Biochemist: The target is the putative catalytic core domain of a MazG NTP pyrophosphohydrolase from the Terrabacteria group. The starting binder is a 67-residue miniprotein.

Target: MDISELQRAVRRGIAKSKAPYRSGTEVVLAMTEELGEVATEVALLEKVGSKAAWQKEPDVKRLAEEMTHLLNNTFALANHFGIDLAEVYRAKIGDSG

Starting binder: GPTREEQLRMQIDEALAEMKSAMAEIRAIRADRGLSPEEFRRKADRVLRAFGRAFKAFVRLVRELLN

Backbone model:
Amino acid sequence: MDISELQRAVRRGIAKSKAPYRSGTEVVLAMTEELGEVATEVALLEKVGSKAAWQKEPDVKRLAEEMTHLLNNTFALANHFGIDLAEVYRAKIGDSG
Amino acid sequence: GPTREEQLRMQIDEALAEMKSAMAEIRAIRADRGLSPEEFRRKADRVLRAFGRAFKAFVRLVRELLN
Repeated sequence: MDISELQRAVRRGIAKSKAPYRSGTEVVLAMTEELGEVATEVALLEKVGSKAAWQKEPDVKRLAEEMTHLLNNTFALANHFGIDLAEVYRAKIGDSG
Repeated sequence: GPTREEQLRMQIDEALAEMKSAMAEIRAIRADRGLSPEEFRRKADRVLRAFGRAFKAFVRLVRELLN
């Protein structure tokens, strides 16, 4: 599955949502929360804080899930503004499709 | 008193707690479907700035810890 297919899948999922994003700003709010979740899981995995109070064991699977949520919201933002991420990536690495 | 490393780890905890507070506010903003567009923008601006400050502190402190 390539980036174009993922971006289209996210567009279809949003079209079915009963609580659609009100704006690109709301997508950024969701991305901000997901980034916070990623940071929390990495801090647990790498034990950078003094985290007896977190009451969770480190879990790479939770990190992977939060990274997926962040990526999906990146696609949602691209869809909201009509950005074709596959096209942008191809231009960035010099392989315009 | 606490060592420099212990102080950094405690400050990282504080930055993460501030990030979590901002994350909870984000969830509350998103759950409130009755906000006017102006109220939404004002609350979104405030919480994004609060998260940004906490996240920058977290990054700086982790860099210091790893040095």

Where does it sit?

Structural biologist: Its two helices lie along the target helix running from about Thr25 to Glu46, reaching the target's Arg22 loop at one end and its Val48 loop at the other. The structures and binding effects we discuss all come from computation, not measurement.

Biochemist: Take the binder mutation Arg9→Phe first. How does it fare?

Structural biologist: It is predicted to bind more weakly than the starting design. Arg9, in the first helix, hydrogen-bonds to the backbone of target Lys47 and Val48 and rests against Val48 and Gly49. A phenyl ring cannot donate those bonds, which may be the trouble, though the variant cannot be placed reliably.

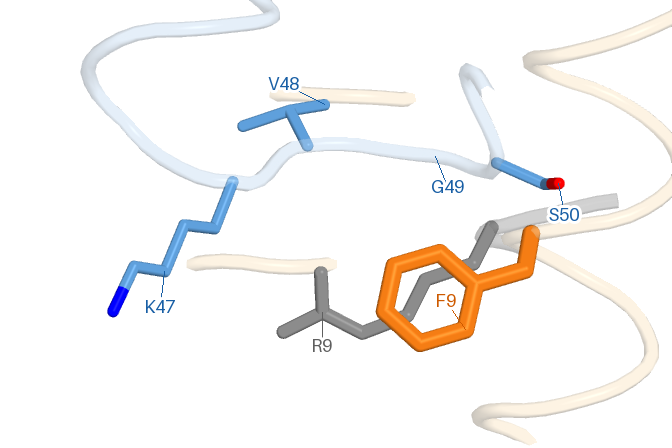
Arg9→Phe beside target Lys47, Val48, Gly49 and Ser50, with the old side chain gray, the new one orange and target residues blue. The close-ups each come from a single predicted structure, whose polar contacts are dashed; the text goes by what most predictions agree on, which may be fewer bonds.

Biochemist: What about Ile29→Asp?

Structural biologist: The modelled interaction gets much weaker. Binder Ile29, late in the first helix, only grazes target Arg22 and Leu29, and the variant's placement is uncertain. Such light contact hardly explains the loss; perhaps a carboxylate is unwelcome beside leucine, or aspartate unsettles the helix.

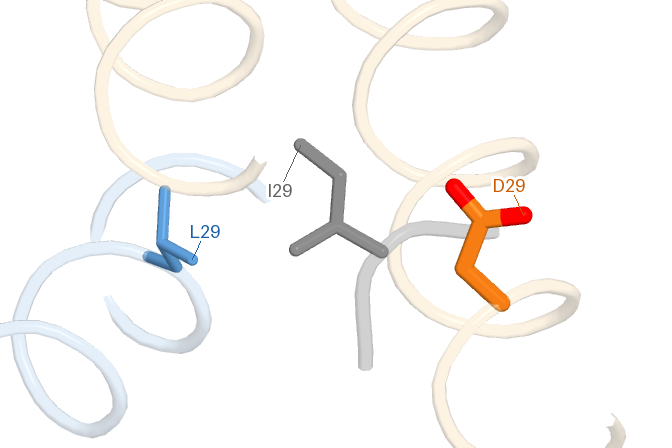
Ile29→Asp near target Leu29, with the variant laid onto the earlier design's pose.

Biochemist: And Lys20→Tyr + Ile26→Trp?

Structural biologist: The pair underperforms badly in silico, with no dependable binding arrangement. In the first helix, Lys20 lies against target Trp54, while Ile26 fits against target Leu29, Thr32 and Glu33. Tryptophan may be too bulky there, but the two mutations cannot be separated.

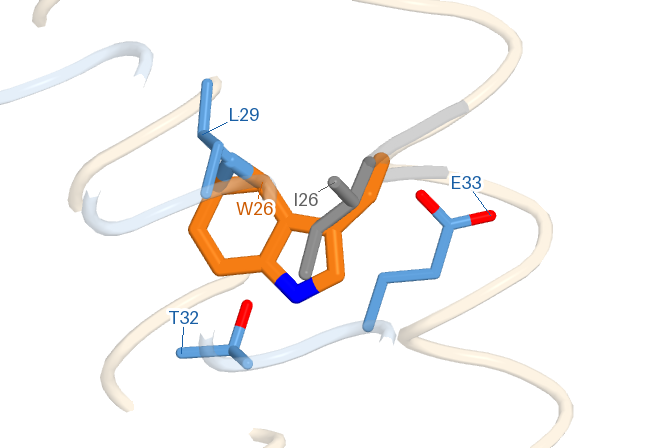
Ile26→Trp with target Leu29, Thr32 and Glu33.

Biochemist: What does Met23→Gln do?

Structural biologist: Predicted binding is improved, making this the running best. Met23, midway along the first helix, lies against target Glu33, Gly36 and Glu37. Glutamine keeps the Glu33 and Gly36 contacts and hydrogen-bonds to Glu37, which also gains a salt bridge from binder Lys20, although Arg9 slips off target Val48. An amide of similar length seems to suit this acidic patch better than a thioether.

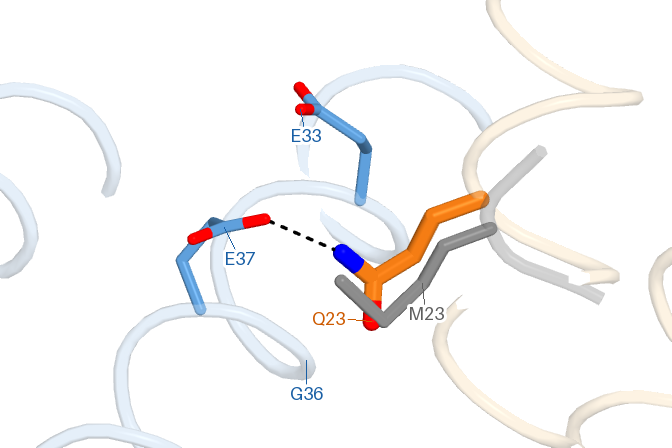
Met23→Gln with target Glu33, Gly36 and Glu37.

Biochemist: With Gln23 in place, how is Arg9→Trp?

Structural biologist: It is predicted to be very harmful. Arginine's hydrogen bonds to the backbone of target Lys47 and Val48 vanish, tryptophan merely brushes Gly49, and binder Asp13 loses touch with target Ala53. Exposed loop carbonyls probably favor a flexible hydrogen-bond donor over a rigid ring.

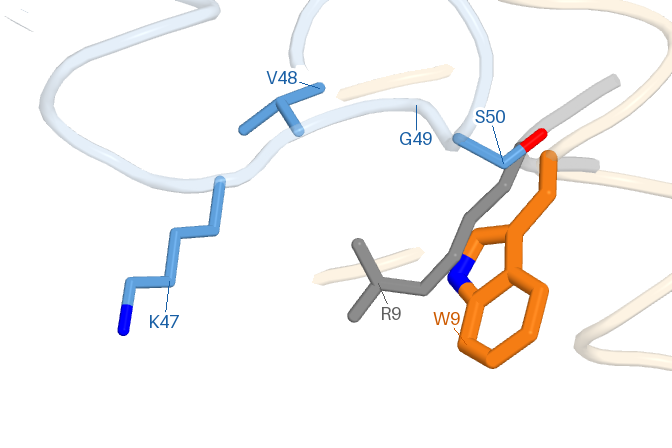
Arg9→Trp with target Lys47, Val48, Gly49 and Ser50.

Biochemist: And tryptophan elsewhere, Arg30→Trp?

Structural biologist: Predicted binding is sharply reduced. Arg30, near the end of the first helix, forms a salt bridge with target Glu26 and a hydrogen bond from its own backbone to target Arg22. The variant has no trustworthy placement, so I can only suggest that the bulky indole fits poorly, besides giving up the charge.

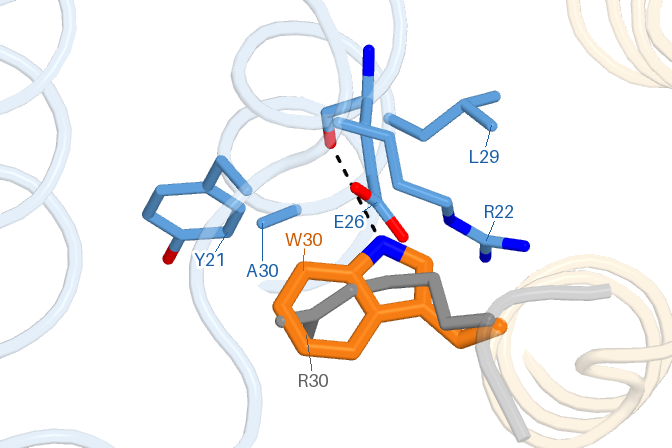
Arg30→Trp among target Tyr21, Arg22, Glu26, Leu29 and Ala30.

Biochemist: How about Asp13→His + Phe58→Asn?

Structural biologist: This variant is predicted to bind far more weakly, and its position is unresolved. Asp13, in the first helix, hydrogen-bonds to both the side chain and backbone of target Ser50. Phe58, in the second, covers target Ala39. Disturbing the polar bonds, removing the hydrophobic cover, or both could be responsible.

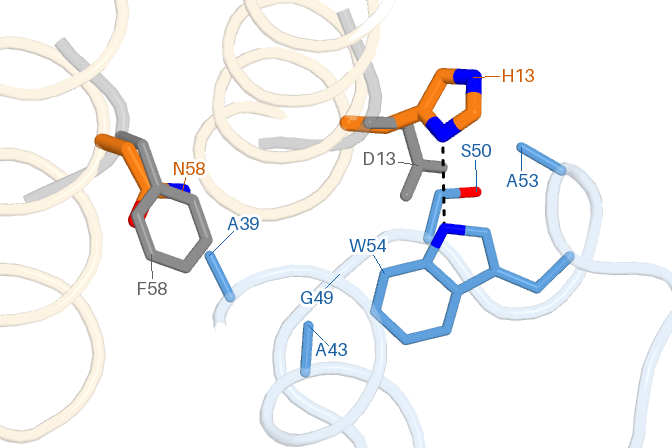
Asp13→His + Phe58→Asn with target Ala39, Ala43, Gly49, Ser50, Ala53 and Trp54.

Biochemist: What happens with Arg33→Pro?

Structural biologist: The modelled interaction gets far weaker. From the loop between the binder's helices, Arg33 hydrogen-bonds to the backbone of target Pro20 and forms a salt bridge with target Glu26, despite lying against the like-charged target Arg22. Proline makes no lasting contact. It lacks the reach and charge, and may also distort the loop.

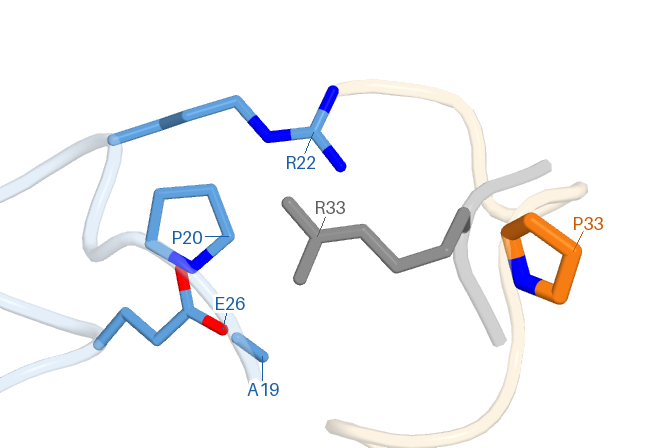
Arg33→Pro with target Ala19, Pro20, Arg22 and Glu26.

Biochemist: And Ile26→Leu?

Structural biologist: It underperforms the running best in silico by a wide margin. Ile26 sits against target Leu29 and Thr32, whereas the leucine variant cannot be positioned with confidence. Since these residues are isomers, the likely issue is shape: isoleucine branches closer to the backbone and may fit this spot more snugly.

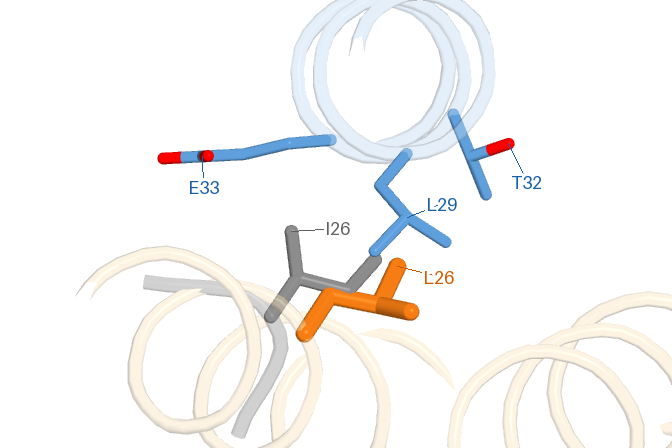
Ile26→Leu with target Leu29, Thr32 and Glu33.

Biochemist: What do the predictions say about Ala44→Phe?

Structural biologist: Binding is predicted to be much reduced. Ala44, in the second helix, touches target Leu29. Phenylalanine extends to target Thr25 and Val28 as well, and binder Arg30 gains a salt bridge with target Glu33. Those additions do not explain a loss; possibly the ring crowds a place where the helices approach closely.

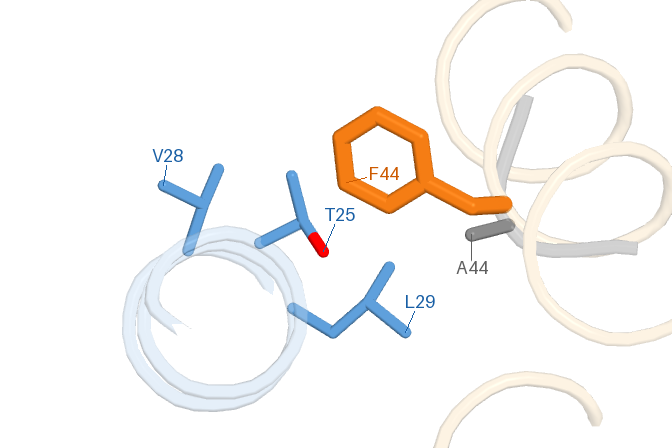
Ala44→Phe with target Thr25, Val28 and Leu29.

Biochemist: How does Leu66→Lys compare?

Structural biologist: It is predicted to bind far more tightly and becomes the running best, carrying Gln23 forward. Leu66, at the end of the second helix, has no consistent target contact. Lysine just reaches target Glu46 and Val48, and binder Arg9 settles back against Val48. These changes are modest for so large a gain, but a positive charge near Glu46 plausibly contributes.

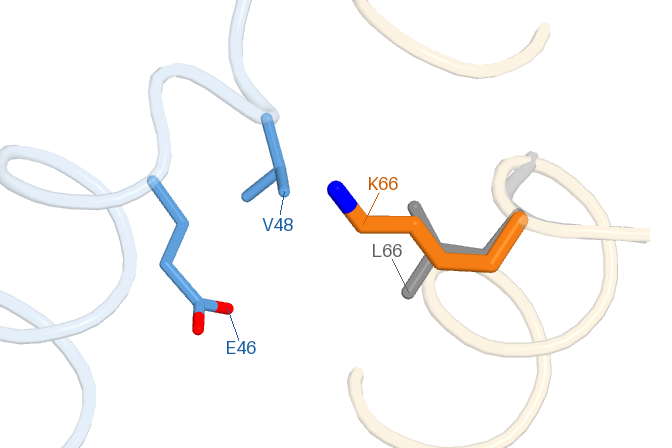
Leu66→Lys near target Glu46 and Val48.

Biochemist: From that design, what about Gln23→His?

Structural biologist: Predicted binding is greatly reduced. Histidine still lies against target Glu33, Gly36 and Glu37, but the hydrogen bond to Glu37 is gone. Methionine lacks that bond too, which suggests that glutamine's well-placed amide matters more than simply filling the space.

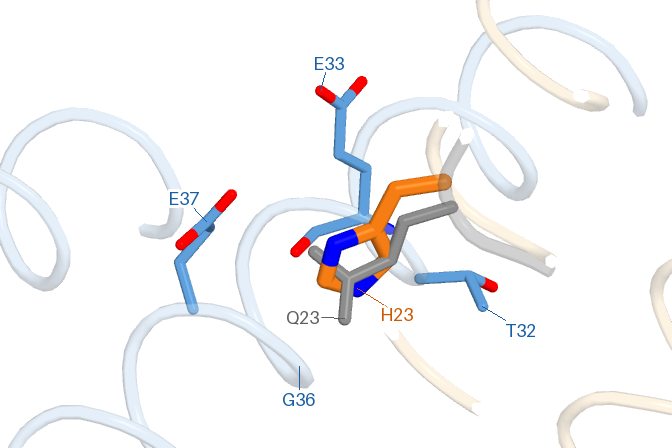
Gln23→His with target Thr32, Glu33, Gly36 and Glu37.

Biochemist: And Arg33→Pro + Ala44→Val?

Structural biologist: Together they are predicted to be very harmful. Proline again gives up Arg33's hold on target Pro20, Arg22 and Glu26, while valine touches target Thr25 as well as Leu29. Binder Arg30 shifts away from target Arg22 and toward Leu29 and Glu33. The earlier proline result makes it a likely culprit; valine's own effect is unknown.

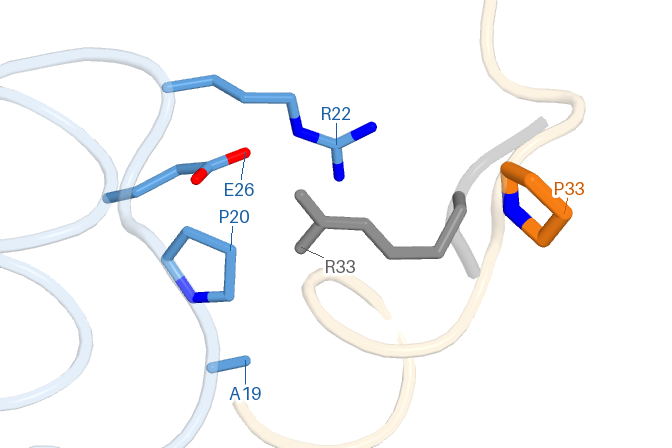
Arg33→Pro, from the paired variant, with target Ala19, Pro20, Arg22 and Glu26.

Biochemist: How does Arg9→Phe do now that Gln23 and Lys66 are present?

Structural biologist: The modelled interaction gets weaker here too. Phenylalanine rests against target Val48 and Gly49 but loses arginine's hydrogen bonds to the backbone of Lys47, Val48 and Gly49. Binder Asp13 also loses its bond to the target's Ser50 side chain, and binder Val62 leaves Val48. Arginine appears to help seat this whole end.

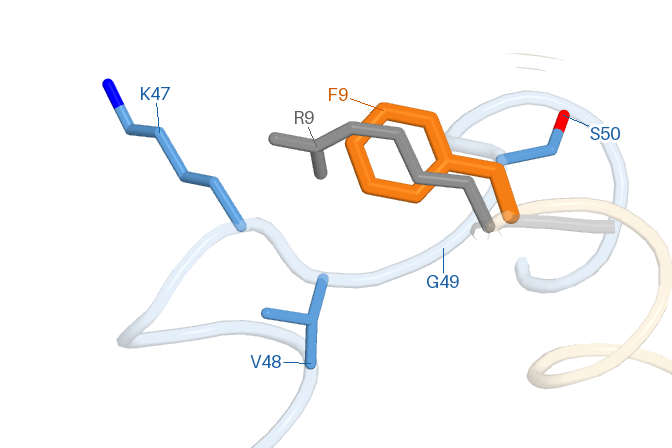
Arg9→Phe with target Lys47, Val48, Gly49 and Ser50.

Biochemist: What comes of Arg30→Glu + Phe58→Tyr?

Structural biologist: The pair underperforms in silico. Glu30 keeps its backbone bond to target Arg22 and hydrogen-bonds to the backbone of target Ala30, but the salt bridge with target Glu26 is lost, leaving like charges nearby. Tyr58 only skims target Ala39 and Ala43, where phenylalanine sits firmly. Either change could account for the decline.

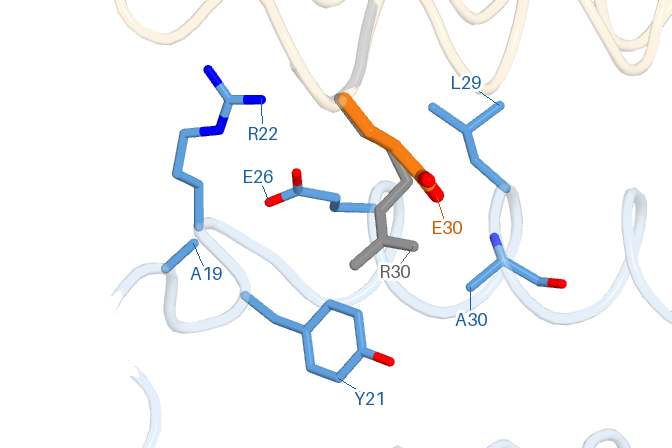
Arg30→Glu, from the paired variant, with target Ala19, Tyr21, Arg22, Glu26, Leu29 and Ala30.

Biochemist: And Ile29→Ala?

Structural biologist: It is predicted to bind more weakly. In the running best, the backbone of Ile29 hydrogen-bonds to target Arg22. With alanine only a faint contact remains, and binder Phe40 comes away from target Thr25. Taken with the aspartate result, this suggests that isoleucine's hydrophobic bulk supports the binder's shape near its loop.

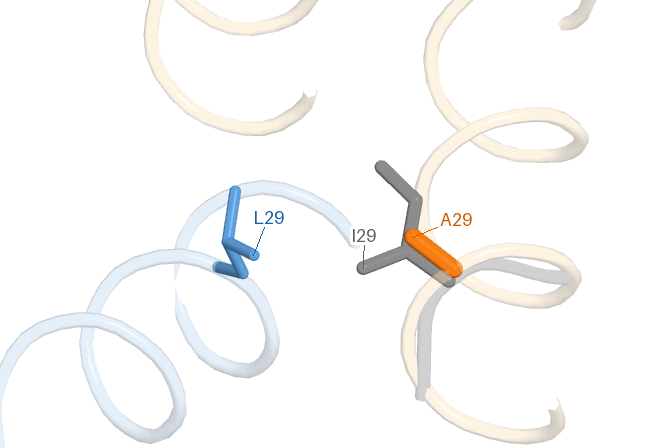
Ile29→Ala near target Leu29.

Biochemist: What about Arg30→Met + Phe40→Leu?

Structural biologist: This variant outperforms the running best in silico and replaces it. Met30 gives up the salt bridge but nestles against target Tyr21, Glu26 and Ala30, keeping the backbone bond to Arg22. Leu40, in the second helix, retains phenylalanine's contact with target Arg22 but not those with Thr25, Glu26 and Leu29. Binder Ile26 regains target Glu33. A slender, flexible methionine may fit where tryptophan does not, but neither mutation can be credited alone.

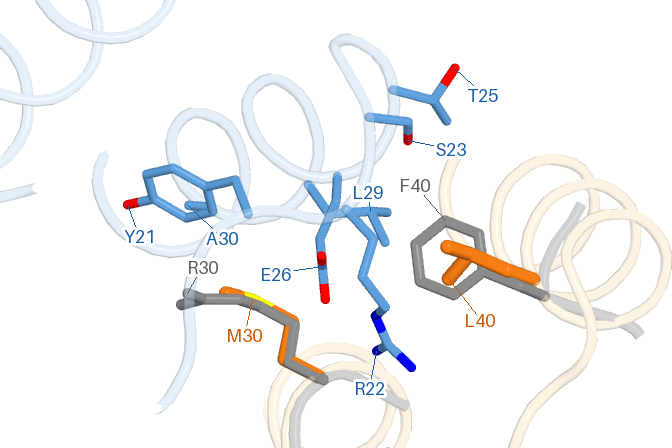
Arg30→Met + Phe40→Leu with target Tyr21, Arg22, Ser23, Thr25, Glu26, Leu29 and Ala30.

Biochemist: And on that design, Phe51→Tyr?

Structural biologist: Predicted binding is reduced. In the second helix, both rings lie against target Thr32 and Gly36, and tyrosine adds a hydrogen bond to the Gly36 backbone. However, binder Ile26 loses target Glu33, Phe55 loses target Leu35, and Lys66 loses a salt bridge it has by now formed with target Glu46. Accommodating the hydroxyl may shift the binder at the expense of those contacts.

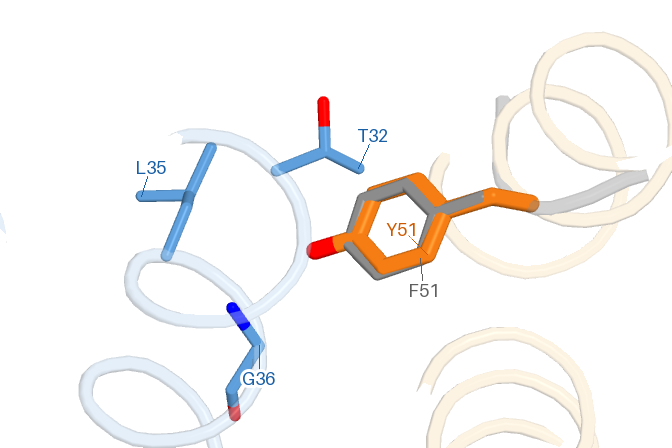
Phe51→Tyr with target Thr32, Leu35 and Gly36.

Biochemist: Which design comes out best overall?

Structural biologist: The one carrying Met23→Gln + Arg30→Met + Phe40→Leu + Leu66→Lys. It is predicted to bind far more tightly than the starting design, with a confidently modelled interface.

Final binder: GPTREEQLRMQIDEALAEMKSAQAEIRAIMADRGLSPEELRRKADRVLRAFGRAFKAFVRLVRELKN

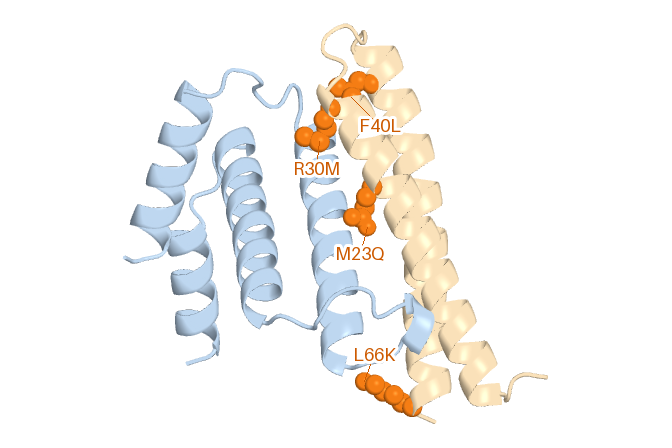
The final complex, with the target pale blue, the binder pale orange and side chains that differ from the start as orange spheres.

Biochemist: So what does this target want from a binder?

Structural biologist: The predictions favor polar anchors at both ends and a closely fitted middle. At one end, binder Arg9 donates hydrogen bonds to the backbone of the target's Val48 loop, Asp13 bonds to target Ser50, and Lys66 pairs with target Glu46. At the other, binder Arg33 reaches target Pro20 and Glu26, while the binder backbone around Ile29 and Met30 holds target Arg22. Met30 and Leu40 are favored as a pair.

In between, target Glu33 and Glu37 suit donors and positive charges, supplied by binder Gln23, Lys20 and Arg27. Target Leu29, Thr32 and Gly36 suit nonpolar side chains of the right shape: binder Ile26, Ala44, Leu48 and Phe51, though Arg27 and Leu48 are never varied.

On the binder, the predictions argue against aromatic rings at positions 9, 23 and 44, tryptophan at 30, proline at 33, leucine at 26, a small or acidic residue at 29, and a hydroxyl on the ring at 51. Extra contacts alone do not ensure tighter predicted binding, especially when they come at the cost of existing ones.